The target is a Tsi6 domain-containing protein from Agarivorans, possibly a single domain of it: MNYSKLSASSGLALVEFSKKNISSIEEAIYDSILAQLTFISDEAKQGRNPRTSLPKGKTFTYGVLASRNFASPEELKLKGLLDEVTSHLYPEDYQ

The starting design is an 89-residue minibinder: RRILSEAAQEKVLDVIEANDDDPSAAASAAGDDSGSLQVKLDDLDDDDDVYLVPLAPSVVGGRTWYFSLVFRRLDDGILQFVKILRYRQ

Predicted complex (target, then binder):
């Protein structure tokens, strides 16, 4: 896992999602994604794999949230930032 | 493998979103649960062992990548989350 790339991509996504400037996105969805990105960013900065730091039985849901709820051009730009995070969180799936 | 009906996909996604907690939170009652996420579907008619929920395409590095959630069927209409699967277009 490239922790530097994971930290950079999650940090960029955090900046953009923190703006909360797309009114069609519910507050609860913003808050969930921000919490997950914060967790990923903090673990990556410490050189820890966020996937193994999760409690057993838990999984990241931001991909499902974006897949279900993001459709407009501006929403898809945010989804693109999440997809970049995922590409560094699950690099084996992008080969 | 079988793609869940659209109605069943919506129920699965509703359960996933309802169980979306802060990832940093220690799982209280779920902390003694060693299993993956499970979803009960009352009207699952098919007798297949594996079910898929396709996700929206992912665009990374100028390529489009396709993913699905994978569930394994247990008894009594219970689906157990297994993994996210990348598959070709």
């Amino acid at each position: 896992m490239n922790y530097s790339k994971l930290s950079a991509s999650s940090g960029l996504a955090l900046v953009e999602f923190s703006k909360k400037n797309i009114s069609s996105i519910e507050e609860a969805i913003y808050d969930s994604i921000l919490a997950q990105l914060t967790f990923i960013s903090d673990e990556a900065k410490q050189g820890r794999n966020p996937r193994t730091s999760l409690p057993k039985g838990k999984t990241f849901t931001y991909g499902v949230l974006a897949s279900r709820n993001f459709a407009s051009p501006e929403e898809l730009k945010l989804k693109g930032l999440l997809d970049e995070v995922t590409s560094h969180l699950y690099p084996e799936d992008y080969q | 493998r079988r793609i869940l009906s659209e109605a069943a996909q919506e129920k699965v996604l509703d359960v996933i979103e309802a169980n979306d907690d802060d990832p940093s939170a220690a799982a209280s009652a779920a902390g003694d649960d060693s299993g993956s996420l499970q979803v009960k579907l009352d009207d699952l008619d098919d007798d297949d062992d594996v079910y898929l929920v396709p996700l929206a395409p992912s665009v990374v590095g100028g390529r489009t990548w396709y993913f699905s959630l994978v569930f394994r069927r247990l008894d009594d209409g219970i689906l157990q989350f297994v993994k996210i699967l990348r598959y070709r277009q």

The site is largely helical. Binder helix 1 presents Glu10, Asp14 and Glu17 to target Arg68, while binder Ile16 and Leu69 cover target Val64. The binder loop at 55–57 runs past target Ser67 and Lys79, and the following strands meet target Asp83, Asp93 and Tyr94.

Nothing here is measured in a laboratory: structures and outcomes alike are computed. Each design is compared with the parent sequence, the best so far, and its mutations carry forward only if it improves on that parent. Residues belong to the binder unless marked as the target's.

## Design 1: position 86

The short version for p.Arg86His: predicted binding is worse. Arg86, on strand 5, rests against target Asp93 and hydrogen-bonds to its backbone. The shorter histidine hardly reaches that residue in this design, and the binder shifts on the target.

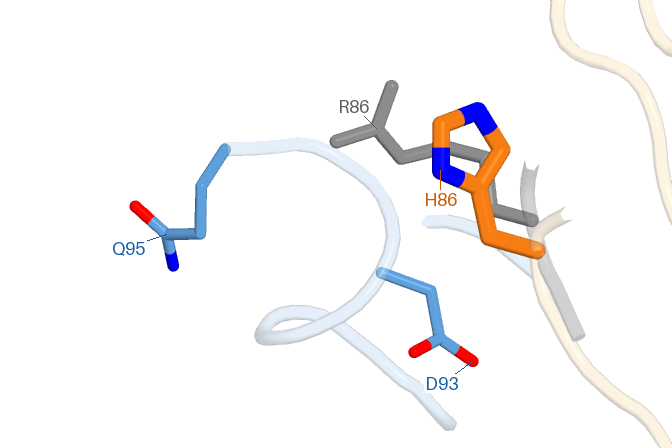
p.Arg86His near target Asp93 and Gln95, with the old side chain gray, the new one orange and target residues blue. These views use one predicted model apiece and draw its polar contacts as dashes; the description keeps to bonds found in a majority of the models.

## Design 2: positions 23 and 58

For p.Pro23Thr + p.Ser58Tyr, predicted affinity declines from the parent sequence. Pro23, in helix 1, nestles against target Gln36, Phe39, Leu54 and Phe60, whereas threonine only grazes the target. On strand 3, Tyr58 adds contact with target Thr86 but loses serine's hydrogen bond to target Tyr94. The pose shifts, and either mutation could be responsible.

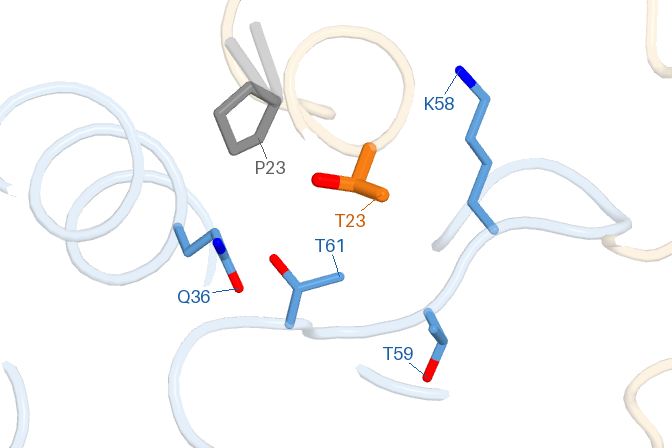
p.Pro23Thr near target Gln36, Lys58, Thr59 and Thr61, with the old binder overlaid on the new pose.

## Design 3: position 65

Variant p.Trp65Tyr gives a predicted affinity gain and becomes the parent sequence. On strand 4, tryptophan contacts target Tyr94 and Gln95; tyrosine keeps only the former. Val59 gains a backbone hydrogen bond to target Asp83, although Pro23 loses packing. The smaller ring may let the neighboring strand settle closer.

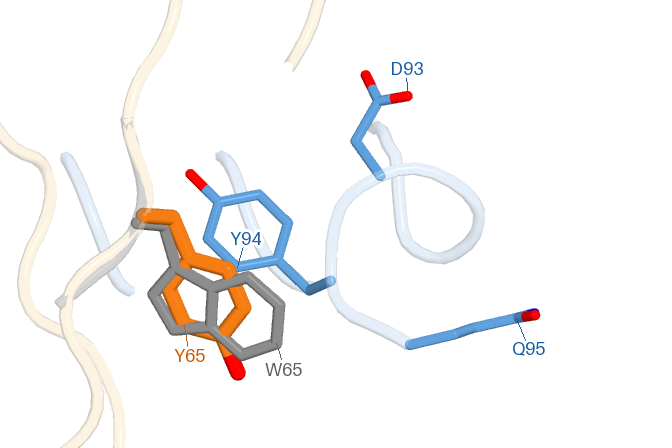
p.Trp65Tyr beside target Asp93, Tyr94 and Gln95.

## Design 4: position 86

Once p.Arg86His is introduced into this new parent, the modelled interaction weakens. Arginine here hydrogen-bonds to the backbone of target Gln95, while histidine merely brushes target Tyr90 and Asp93. In these surroundings, histidine seems unable to replace the lost bond.

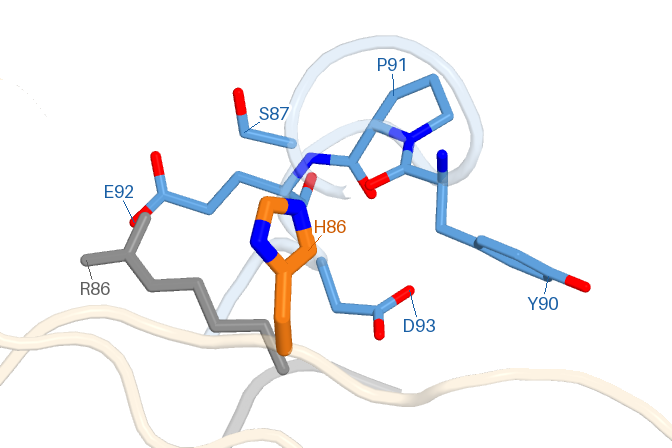
p.Arg86His near target Tyr90 and Asp93, with the old binder overlaid on the new pose.

## Design 5: position 56

Variant p.Ala56Val is predicted to be a poorer binder. This loop residue keeps its packing and backbone hydrogen bond with target Ser67, and valine adds contact with target Lys79. The contacts do not explain the decline.

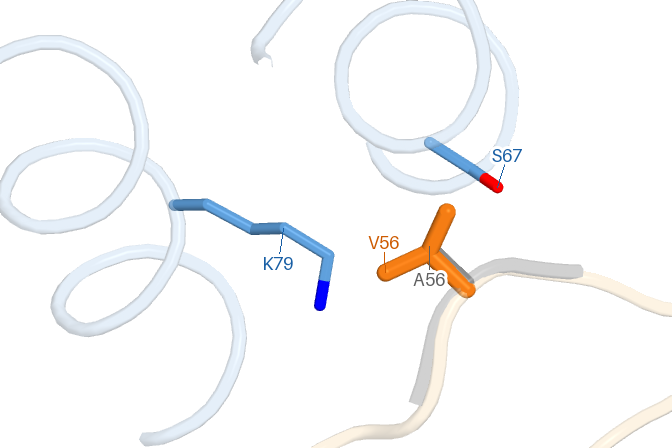
p.Ala56Val beside target Ser67 and Lys79.

## Design 6: positions 23 and 24

With p.Pro23Tyr + p.Ser24Asn, affinity is expected to increase, and both mutations carry forward. In the parent, Pro23 scarcely meets the target and Ser24 has no steady contact. Now Tyr23 and Ala25 form backbone-to-backbone hydrogen bonds with target Thr59, Asn24 lies against target Gln36 and Thr61, and Ala25 meets target Phe39 and Phe60.

Replacing proline frees a backbone NH and relaxes the chain, which may help the end of helix 1 pair with the target loop. Neither mutation can be credited alone.

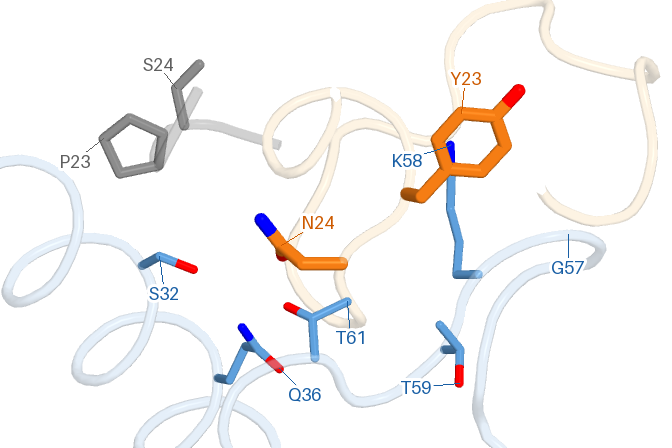
p.Pro23Tyr + p.Ser24Asn near target Gln36, Thr59 and Thr61, with the old binder overlaid on the new pose.

## Design 7: positions 55 and 58

In short, p.Leu55Arg + p.Ser58Ala makes predicted binding far worse. In the parent, Leu55 lies against target Ser67 and Ser58 hydrogen-bonds to target Tyr94. The variant cannot be placed reliably, so its contacts are unknown. The added charge, the lost hydroxyl or both may be at fault.

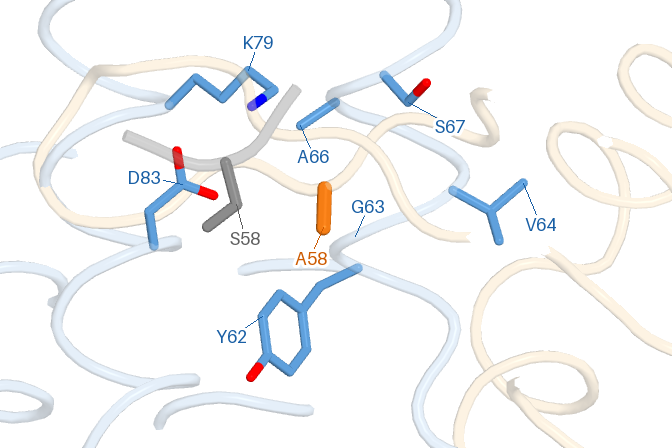
p.Ser58Ala near target Ser67, Lys79 and Asp83, with the variant overlaid on the earlier pose.

## Design 8: position 17

For p.Glu17Asn, computed affinity falls below that of the parent sequence. Glu17, in helix 1, forms a salt bridge with target Arg68, packs against it and target Leu65, and hydrogen-bonds to target Asn69. The shorter, neutral asparagine retains only the hydrogen bond, suggesting that charge and reach matter here.

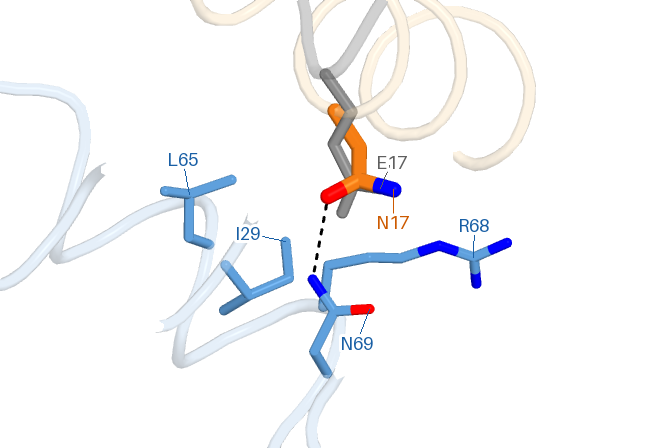
p.Glu17Asn beside target Leu65, Arg68 and Asn69.

## Design 9: positions 10 and 17

Variant p.Glu10Tyr + p.Glu17Ile gives a large predicted affinity loss. Both glutamates form salt bridges with target Arg68, which neither replacement can do. No dependable pose emerges, so blaming the lost charges is an inference.

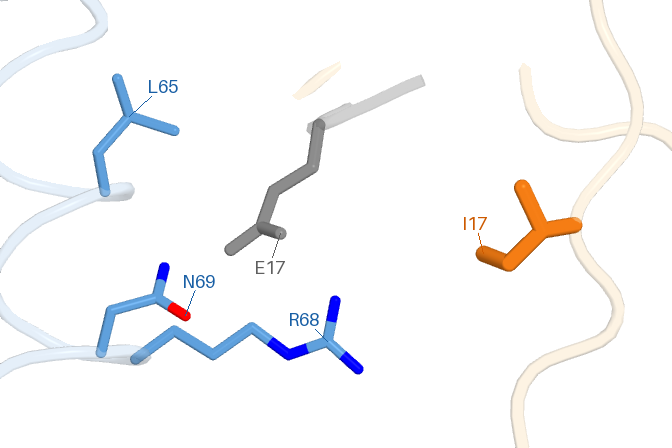
p.Glu17Ile near target Leu65, Arg68 and Asn69, with the variant overlaid on the earlier pose.

## Design 10: positions 67 and 86

Once p.Phe67Thr + p.Arg86His is introduced, the modelled interaction strengthens, giving a new parent sequence. Phe67, on strand 4, covers target Asp93 and Tyr94, while threonine only skims the latter. His86 trades arginine's bonds to the target backbone for packing against target Thr86, Tyr90, Asp93 and Tyr94, with a hydrogen bond to that aspartate.

Histidine is unfavorable in both designs that pair it with Phe67, so removing the phenyl ring plausibly makes room for it. The threonine is never tested alone, however.

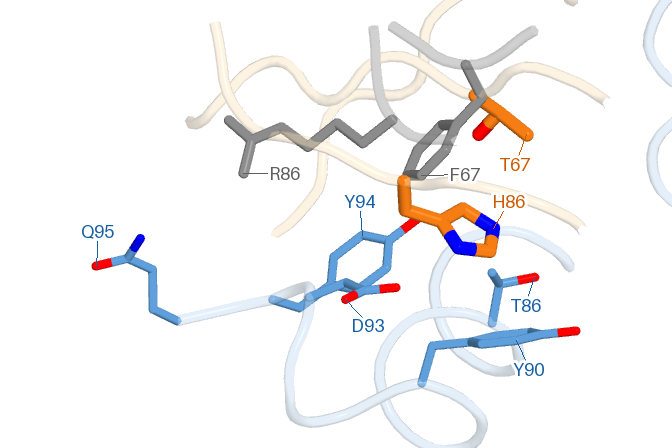
p.Phe67Thr + p.Arg86His beside target Thr86, Tyr90, Asp93 and Tyr94.

## Design 11: positions 10 and 81

The short version for p.Glu10Ala + p.Phe81Ser: predicted binding is about the same, so the parent stays. Ala10 gives up a salt bridge to target Arg68, and Ser81, on strand 5, loses packing against target Thr59. Both contacts appear dispensable, the first perhaps because Asp14 and Glu17 remain.

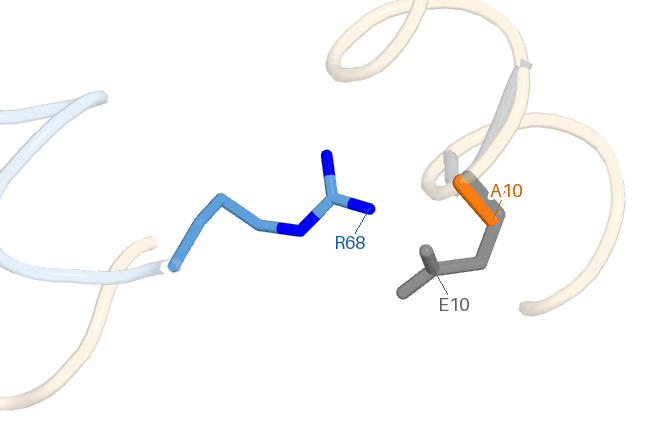
p.Glu10Ala beside target Arg68.

## Design 12: positions 25 and 86

For p.Ala25Lys + p.His86Arg, predicted affinity declines. Lys25 loses alanine's packing against target Phe39 and Phe60, and the backbone pairing with target Thr59 comes apart. Arg86 keeps most of histidine's partners and forms a salt bridge with target Asp93. A long, charged residue at an aromatic patch seems the likelier problem, but the mutations are not separated.

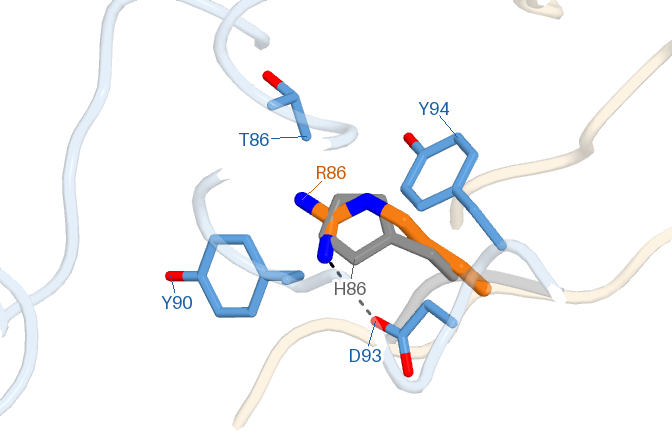
p.His86Arg beside target Thr86, Tyr90, Asp93 and Tyr94.

## Design 13: positions 55 and 88

Variant p.Leu55Tyr + p.Arg88Gln brings a large loss of predicted affinity. Tyr55 keeps leucine's contacts with target Val64 and Ser67 and adds target Gly63. Residue 88, on strand 5, only grazes target Gln95 in either form. Leu13 loses a backbone hydrogen bond to target Arg68, but other bonds appear, so the contacts leave the size of the drop unexplained.

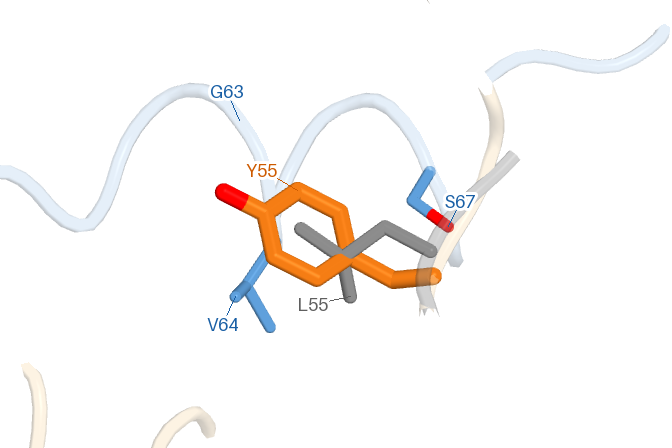
p.Leu55Tyr beside target Gly63, Val64 and Ser67.

## Design 14: position 60

Once p.Val60Lys is introduced, the modelled interaction weakens greatly. Valine, on strand 3, sits against target Asp83 and Tyr94. Lysine instead makes a salt bridge with target Glu84 and a hydrogen bond to target Ser87, while Leu55, Pro57 and His86 each lose a contact. The new polar bonds apparently cannot replace compact packing.

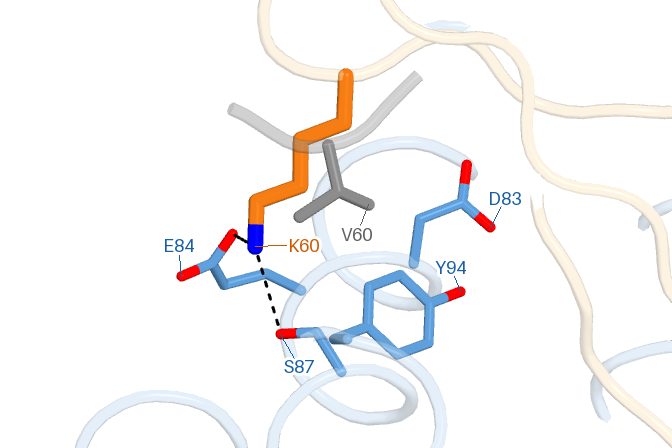
p.Val60Lys beside target Asp83, Glu84, Ser87 and Tyr94.

## Design 15: positions 23 and 24

Variant p.Tyr23Phe + p.Asn24Ser is modelled as a weaker binder. Ser24 loses asparagine's contacts with target Gln36 and Thr61, and neither Phe23 nor Ala25 pairs with the backbone of target Thr59. Asn24 may brace this segment, though the missing tyrosine hydroxyl could also matter.

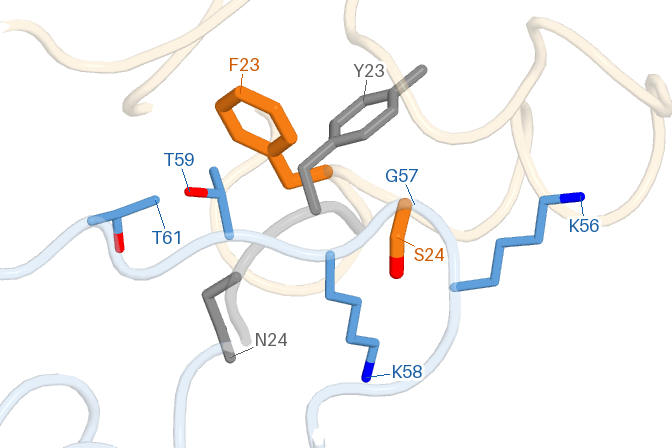
p.Tyr23Phe + p.Asn24Ser near target Lys58, Thr59 and Thr61, with the old binder overlaid on the new pose.

## Design 16: positions 14 and 81

With p.Asp14Arg + p.Phe81Tyr, affinity is expected to stay roughly level, and the parent is retained. Arg14 loses aspartate's salt bridge to target Arg68 and Tyr81 loosens from target Thr59, while Ile84 gains contact with target Tyr90. In this pairing, even charge reversal at position 14 appears tolerable.

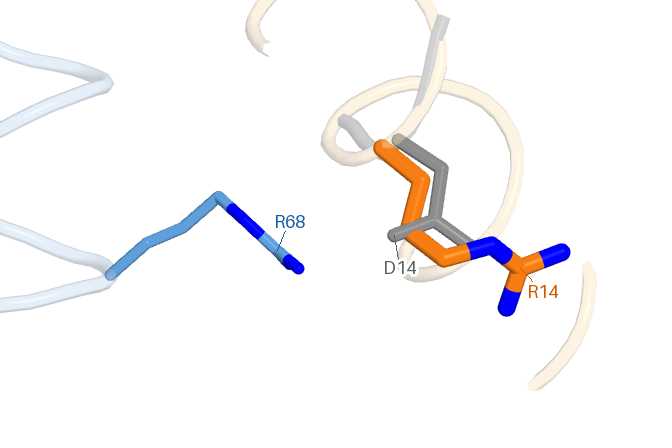
p.Asp14Arg beside target Arg68.

## Design 17: positions 14 and 27

In short, p.Asp14Pro + p.Ala27Thr makes predicted binding far worse. Pro14 loses the salt bridge to target Arg68, loop residue 27 loses contact with target Lys58, and the binder shifts. Since design 16 tolerates losing that bridge, likelier causes are proline distorting helix 1, threonine disturbing the loop, or both.

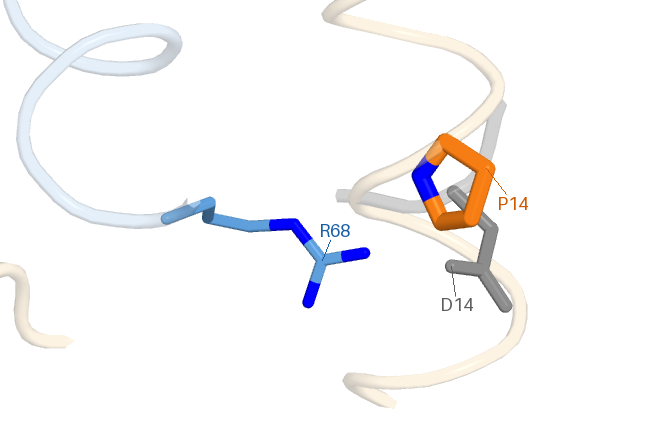
p.Asp14Pro beside target Arg68.

## Design 18: position 23

For p.Tyr23Trp, computed affinity falls far below that of the parent sequence. Tryptophan lies against target Thr59 and Thr61, but residues 23 and 25 lose their backbone bonds to target Thr59, and Ala27 leaves target Lys58. The larger ring probably displaces the paired backbone.

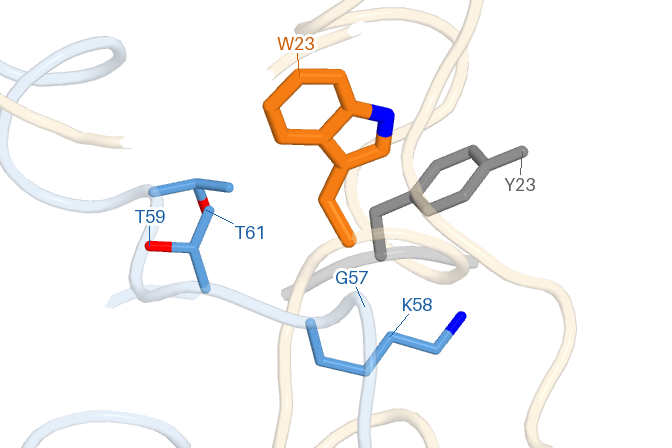
p.Tyr23Trp beside target Gly57, Lys58, Thr59 and Thr61.

## The resulting binder

The best overall is design 10, carrying p.Pro23Tyr + p.Ser24Asn + p.Trp65Tyr + p.Phe67Thr + p.Arg86His. It is predicted to bind far better than the starting design, with a confidently modelled interface.

Its sequence is: RRILSEAAQEKVLDVIEANDDDYNAAASAAGDDSGSLQVKLDDLDDDDDVYLVPLAPSVVGGRTYYTSLVFRRLDDGILQFVKILHYRQ

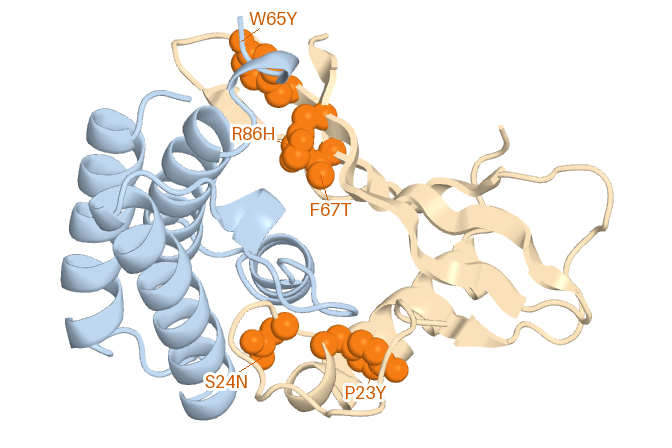
The final complex, with the target pale blue, the binder pale orange and side chains that differ from the start as orange spheres.

## What this target wants

At target Arg68, the predictions favor a long acidic side chain, Glu17, while the charge at either 10 or 14 appears expendable. Along target Thr59 they favor backbone pairing, obtained with Tyr23, Asn24 and a small Ala25 against target Phe39 and Phe60.

Around target Val64 and Ser67, the preferred residues are aliphatic Leu55 and small Ala56. From target Asp83 to Tyr94, the predictions favor a hydrogen-bonding Ser58, compact nonpolar Val60, aromatic Tyr65, and His86 in combination with Thr67.

They disfavor tryptophan at 23, valine at 56, lysine at 60, and His86 alongside Phe67. Proline at 14, lysine at 25 and arginine or tyrosine at 55 also look best avoided, although that evidence comes only from paired mutations.